The target was a DUF4279 domain-containing protein from Alteromonadales, possibly a single domain of a longer chain. Its binding site consisted mainly of beta strands and adjoining loops, and the binder was a nanobody.

Target sequence: MIEEISVSVNFCGNKFSPHKAEEVTGLALSNKIEFGDIALSGKYKGKPVPYGSGTLKVPQEINMHERILWLTNALSDKVNTLRKLGADEPHIYIGYFYKEQCNLTLTKREIAAIAKLDLEFCFSCYDISDGE

Starting nanobody: EVQLVESGGGLVQPGGSLRLSCAASDYDISDAVMGWYRQAPGKGREFVAAIDQYDFTIYADSVKGRFTISRDNSKNTVYLQMNSLRAEDTAVYYCAARDAFGGRYRYWGQGTQVTVSS

Backbone model:
Amino acid sequence: MIEEISVSVNFCGNKFSPHKAEEVTGLALSNKIEFGDIALSGKYKGKPVPYGSGTLKVPQEINMHERILWLTNALSDKVNTLRKLGADEPHIYIGYFYKEQCNLTLTKREIAAIAKLDLEFCFSCYDISDGE
Amino acid sequence: EVQLVESGGGLVQPGGSLRLSCAASDYDISDAVMGWYRQAPGKGREFVAAIDQYDFTIYADSVKGRFTISRDNSKNTVYLQMNSLRAEDTAVYYCAARDAFGGRYRYWGQGTQVTVSS
Repeated sequence: MIEEISVSVNFCGNKFSPHKAEEVTGLALSNKIEFGDIALSGKYKGKPVPYGSGTLKVPQEINMHERILWLTNALSDKVNTLRKLGADEPHIYIGYFYKEQCNLTLTKREIAAIAKLDLEFCFSCYDISDGE
Repeated sequence: EVQLVESGGGLVQPGGSLRLSCAASDYDISDAVMGWYRQAPGKGREFVAAIDQYDFTIYADSVKGRFTISRDNSKNTVYLQMNSLRAEDTAVYYCAARDAFGGRYRYWGQGTQVTVSS
């Protein structure tokens, strides 16, 4: 049984700058897009992007059972700042990759830590078996 | 019509390397979960690797440390770098795609043959 979880938050908005967000918060963001960048792919390919975006990803070397608390600790007291910098309705993303059964238990501590961030929570299960 | 087209397969000696490509048309991989599967003769199709929309990667145990999945959204293409190839890696390799936040792979490529033989 292969079990892996992807844990991240994407910060995005018309006035959001991932570079400025890194400067102000000290967070390291990936997949950074600045307002006005010429898109290389997607809906705006070849055109100026009308938003900024950046993703905080939990490093894959972090033990699977520690990833949620890693994220909540990294974002501790920074979410309101990110909203003031233009991040519109960010949500915590958990992608769960499994073969047989999708079982994930969130501890009471994890639930409380998530709740303190005041973020929406998205959970997606991906069956990686032979394509069914 | 959505199409996924694999390329880069071939015959290679044990210990060799190959890089597979999967070019998508009429489908934006930027928000997709992309995967590689393989099927050896007389066997079922098995998972090899996947990459989500945030570049999180997952590998089957049999290929960890030898294979690397990656993507280039500007070329709408997913890659599988296969190093230290072994005879048991011989298979037809298939690219698969599903929308992020979707449950199932919805599009499959035609496959490309990889043969590892001395």

Numbering is sequential along each chain and follows no antibody scheme. All structures and binding outcomes were computed, and none was tested by experiment.

In the starting model, CDR2 lay against target S6, K57, Q60 and F97, while CDR3 and the framework met the target's C-terminal stretch from Y126 onward. Each trial mutated the reference, the best design up to that point.

Trial 1 changed D to R at position 52 in CDR2, where the aspartate hydrogen-bonded to target S6 and rested against F97. The variant was predicted to bind more weakly. Arginine kept both contacts and reached target Y126, but binder Y37, Y54 and F56 each lost a contact, despite framework gains elsewhere. The long, positive side chain may have shifted the nanobody's seating.

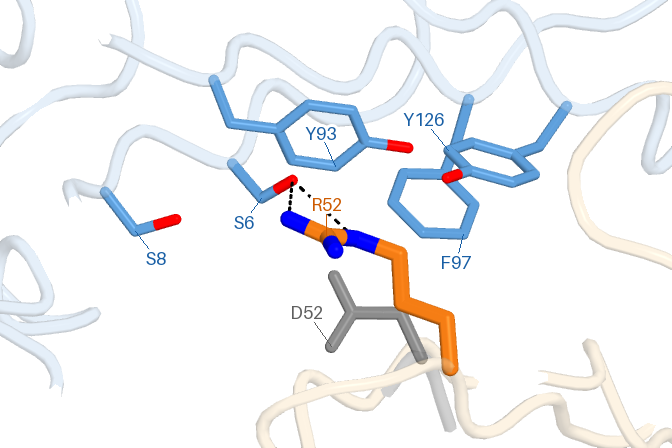
D to R at position 52, with the old side chain gray, the new one orange, and target residues including S6, F97 and Y126 blue. The close-ups each come from a single predicted structure, whose polar contacts are dashed; the text follows the consensus of the predictions, so the two can differ.

Trial 2 changed Y to I at position 54 in CDR2. The tyrosine lay against target T55 and Y93, and its backbone hydrogen-bonded to K57. Predicted binding was about the same, so the reference stayed. Isoleucine kept the backbone bond and leaned on target K57 instead, suggesting that the ring was dispensable.

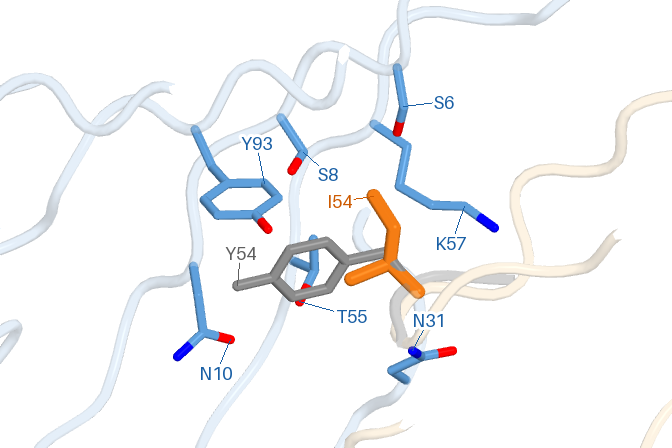
Y to I at position 54, near target T55, K57 and Y93.

Trial 3 changed G to F at position 102, a CDR3 residue that only grazed target Y126. This gave a poorer predicted binder. The ring found no stable partner, and the loop may have needed glycine's conformational freedom.

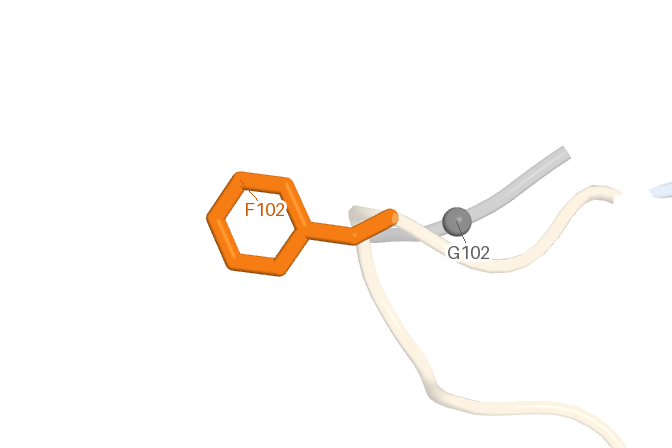
G to F at position 102, with no target residue near enough to be drawn.

Trial 4 changed D to L at position 52, again replacing the partner of target S6 and F97. The variant was predicted to bind far more weakly. It could not be placed reliably on the target, leaving no contacts to interpret. Leucine is close to aspartate in size, so the loss of charge and hydrogen bonding was a plausible cause.

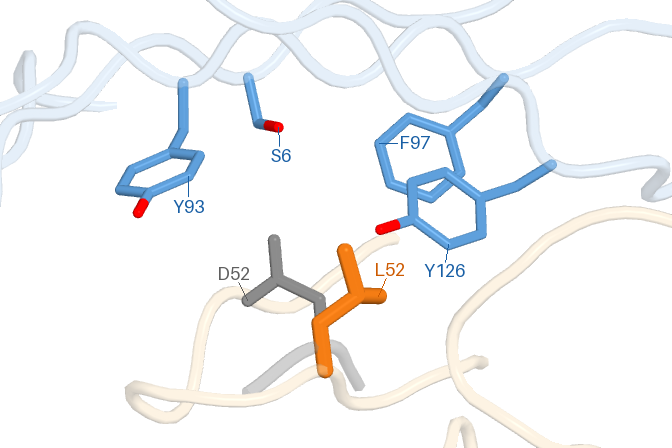
D to L at position 52, with target S6, Y93, F97 and Y126.

Trial 5 changed Y to P at position 105 in CDR3, where the tyrosine brushed target D127, I128 and G131. The result was a better predicted binder and became the reference. Proline made no lasting contact itself, but the backbones of binder R45 and F47 gained hydrogen bonds to target G131 and D130, respectively, and binder F56 reached target V58. Binder S30 and Y37 lost hydrogen bonds, and F101 lost some packing. Proline restricts the backbone, so it probably acted indirectly, through loop shape.

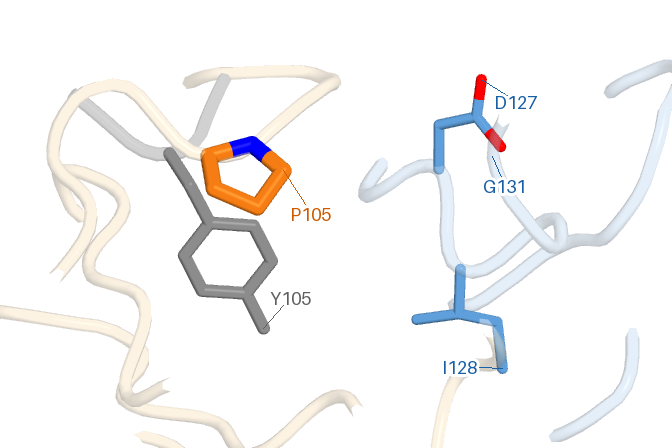
Y to P at position 105, beside target D127, I128 and G131.

Trial 6 repeated G to F at position 102, now with P105 in place and the glycine lightly touching target C125 and Y126. Predicted binding was again weaker. Phenylalanine merely skimmed the same residues, apparently adding bulk without useful packing.

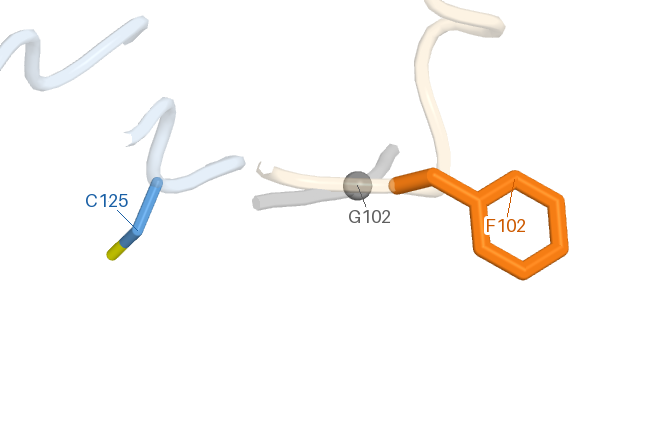
G to F at position 102, beside target C125.

Trial 7 repeated D to R at position 52, whose aspartate still hydrogen-bonded to target S6. It too was a poorer predicted binder. Arginine kept that bond and met target F97, while packing shifted at binder V33, Y54 and F56. A hydrogen bond alone seemed insufficient, and aspartate's size or charge probably mattered as well.

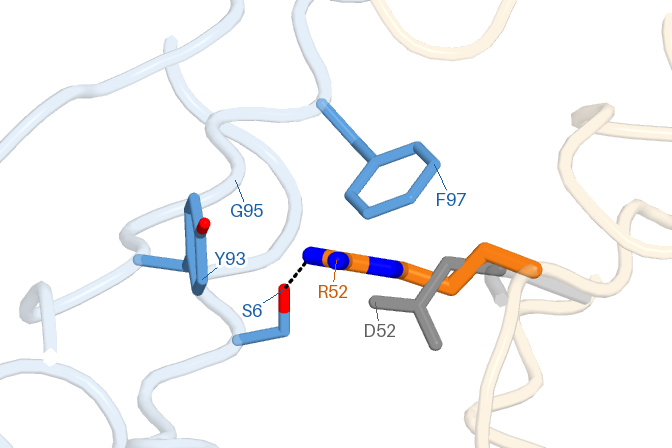
D to R at position 52, among target S6, Y93, G95 and F97.

Trial 8 changed G to S at position 103 in CDR3, which shared a main-chain hydrogen bond with target D127. The prediction hardly moved, and the mutation was not kept. Serine preserved the bond, which required no particular side chain.

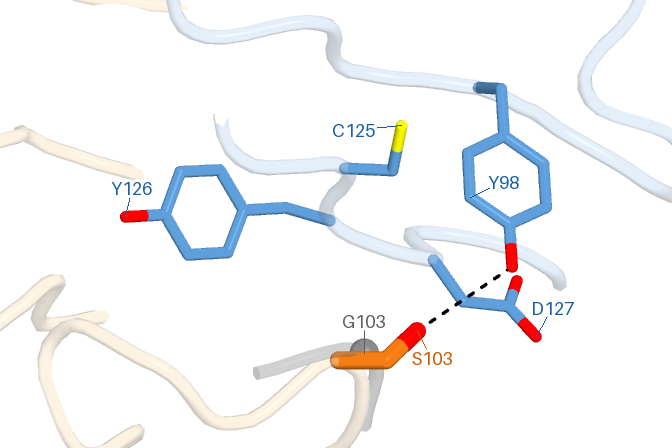
G to S at position 103, near target C125, Y126 and D127.

Trial 9 combined D to T at position 31 in CDR1, Q to E at position 53 in CDR2, and P to R at position 105. Binder Q53 grazed target Y93 and Y126, and the other two had no consistent contact. The combination was a far poorer predicted binder. E53 only brushed target N31, T31 and R105 found no partners, and the framework hydrogen bonds gained in trial 5 disappeared. That was consistent with a structural role for proline, although no single mutation could be blamed.

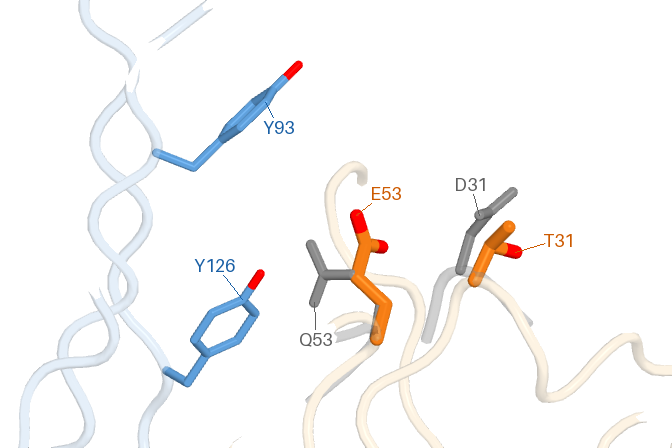
Q to E at position 53 and D to T at position 31, with target Y93 and Y126.

Trial 10 changed G to R at position 103, the main-chain partner of target D127. The variant was predicted to bind about as tightly as the reference, which was retained. Arginine kept the backbone bond and added a salt bridge to D127. Binder S30 regained its hydrogen bond, but binder A100 lost one to target S124. That loss, or the cost of desolvating the charges, may have offset the gains.

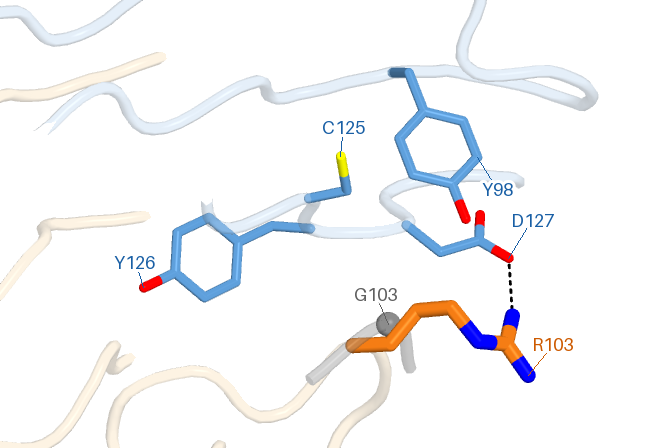
G to R at position 103, near target C125, Y126 and D127.

Trial 11 changed Q to M at position 53, where glutamine made glancing contact with target Y93 and Y126. Predicted binding was essentially unchanged, and glutamine stayed. Methionine settled against target Y93, but binder F56 traded target K57 and V58 for E4, perhaps canceling any benefit.

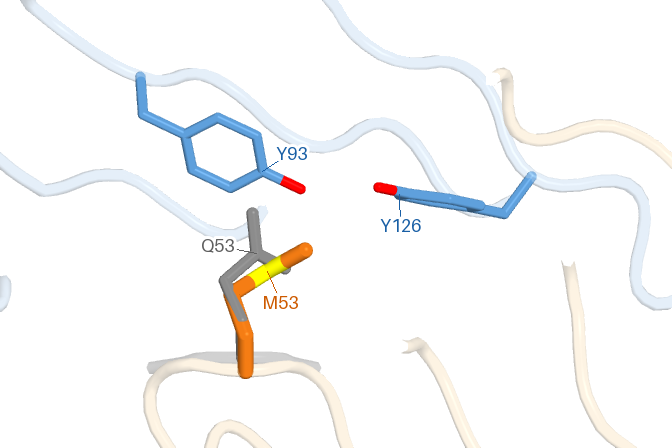
Q to M at position 53, beside target Y93 and Y126.

Trial 12 changed T to D at position 57 in CDR2, which hydrogen-bonded to target Q60 through both backbone and side chain. The variant was a comparable predicted binder and was set aside. Aspartate reproduced both interactions, so either polar residue appeared adequate.

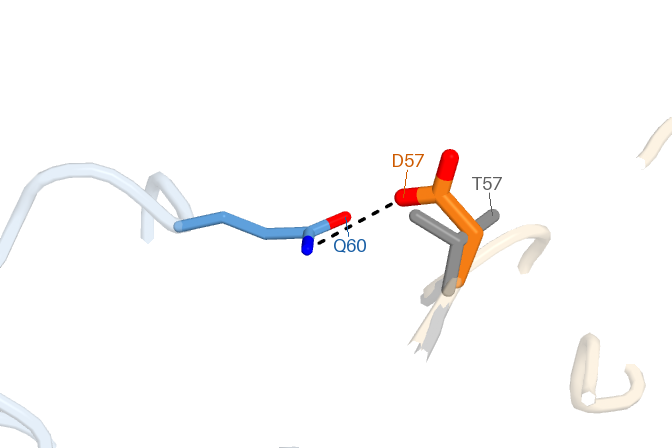
T to D at position 57, beside target Q60.

Trial 13 changed F to L at position 101 in CDR3, where the ring now only skimmed target S124 and Y126. Predicted binding stayed level, and the reference stood. Leucine made no persistent contact, implying that the ring had contributed little.

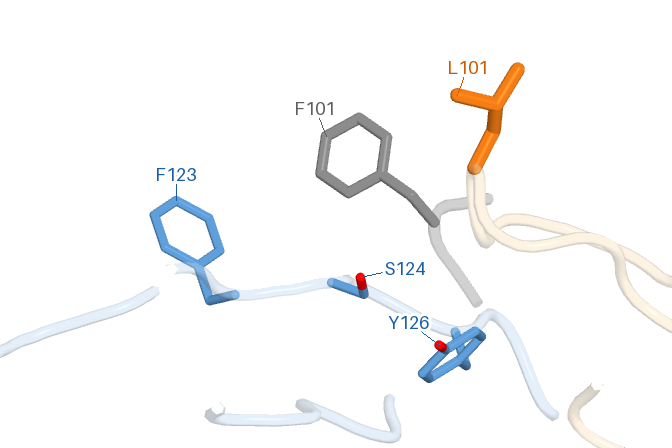
F to L at position 101, near target F123, S124 and Y126.

Trial 14 changed F to Y at position 56 in CDR2, whose ring sat against target S6, K57, V58 and Q60. The variant was predicted to bind more tightly and became the reference. Tyrosine packed against target S6, K57, Q60 and R67 and hydrogen-bonded to the backbone of V7 and V58. Its hydroxyl probably anchored an already well-placed ring, outweighing the loss of the side-chain bond from binder T57 to target Q60.

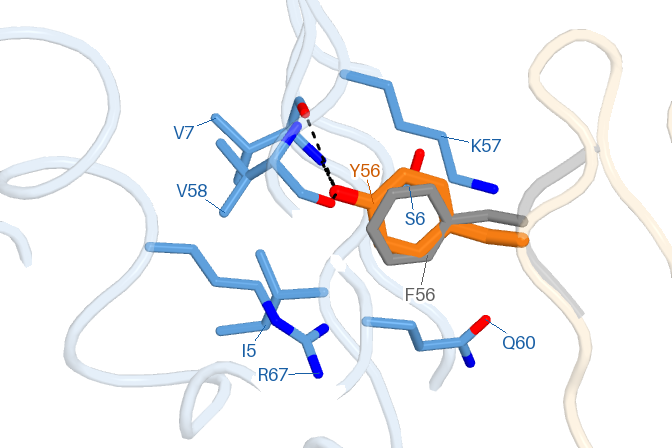
F to Y at position 56, among target S6, V7, K57, V58, Q60 and R67.

Trial 15 changed Y to I at position 56, replacing that ring and its bonds to target V7 and V58. A poorer predicted binder resulted. Isoleucine touched only target S6 and Q60, and gains at binder T57 and I58 did not compensate. The shorter, nonpolar side chain presumably could not fill the site or satisfy its backbone groups.

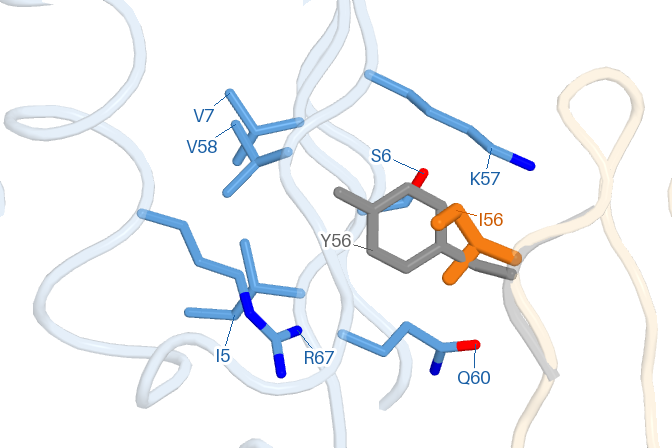
Y to I at position 56, among target S6, V7, K57, V58, Q60 and R67.

Trial 16 combined Y to Q at position 54, R to Q at position 98 in CDR3, and F to D at position 101. Binder Y54 lay against target S8, T55 and Y93 and bonded through its backbone to K57. Binder R98 rested on target Y126 and hydrogen-bonded to the D127 backbone, while binder F101 grazed target S124. This design was predicted to bind more tightly and became the reference. Q54 kept only the backbone bond, Q98 kept both of arginine's interactions, and D101 had no stable partner. New hydrogen bonds joined binder Q53 to target Y126 and binder R104 to the backbone of target S129. Smaller side chains may have let these neighbors settle, but the contributions of the three mutations could not be separated.

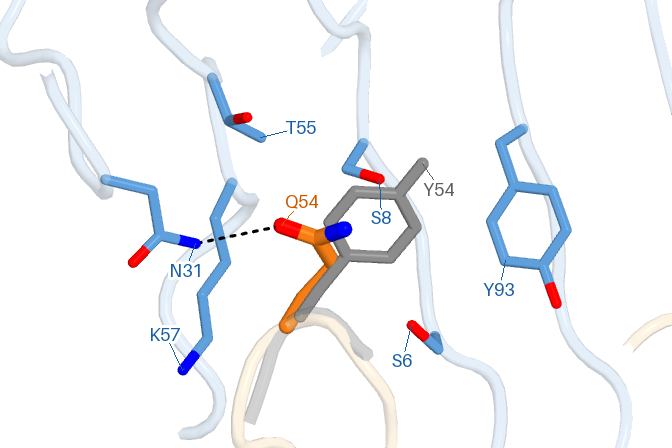
Y to Q at position 54, near target S8, T55, K57 and Y93.

The best design therefore carried Q54, Y56, Q98, D101 and P105, and it was a far better predicted binder than the starting nanobody.

Final sequence: EVQLVESGGGLVQPGGSLRLSCAASDYDISDAVMGWYRQAPGKGREFVAAIDQQDYTIYADSVKGRFTISRDNSKNTVYLQMNSLRAEDTAVYYCAAQDADGGRPRYWGQGTQVTVSS

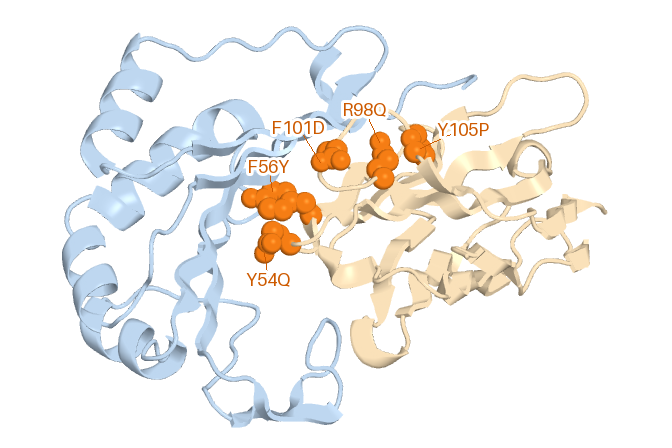
The final complex, with the target pale blue, the binder pale orange, and side chains that differ from the start as orange spheres.

The predictions favored a binder that held this target in two places. In CDR2, they favored tyrosine at position 56, combining ring packing with hydrogen bonds to the target backbone, and a short, acidic aspartate at position 52 facing target S6. Binder V33 and I58 added nonpolar packing against target F97. Along the target's C-terminal stretch, the interface relied largely on backbone hydrogen bonds from binder R45, F47, A100 and G103, apparently helped by proline at position 105. Binder Q53 and Q98 engaged target Y126, and binder R104 formed a salt bridge with target D127.

Smaller polar residues at binder positions 54, 98 and 101 were favored as a set, whereas single mutations at 53, 54, 57, 101 and 103 made little difference. The predictions disfavored arginine or leucine at 52, isoleucine at 56, phenylalanine in place of glycine at 102, and the combination of T31, E53 and R105.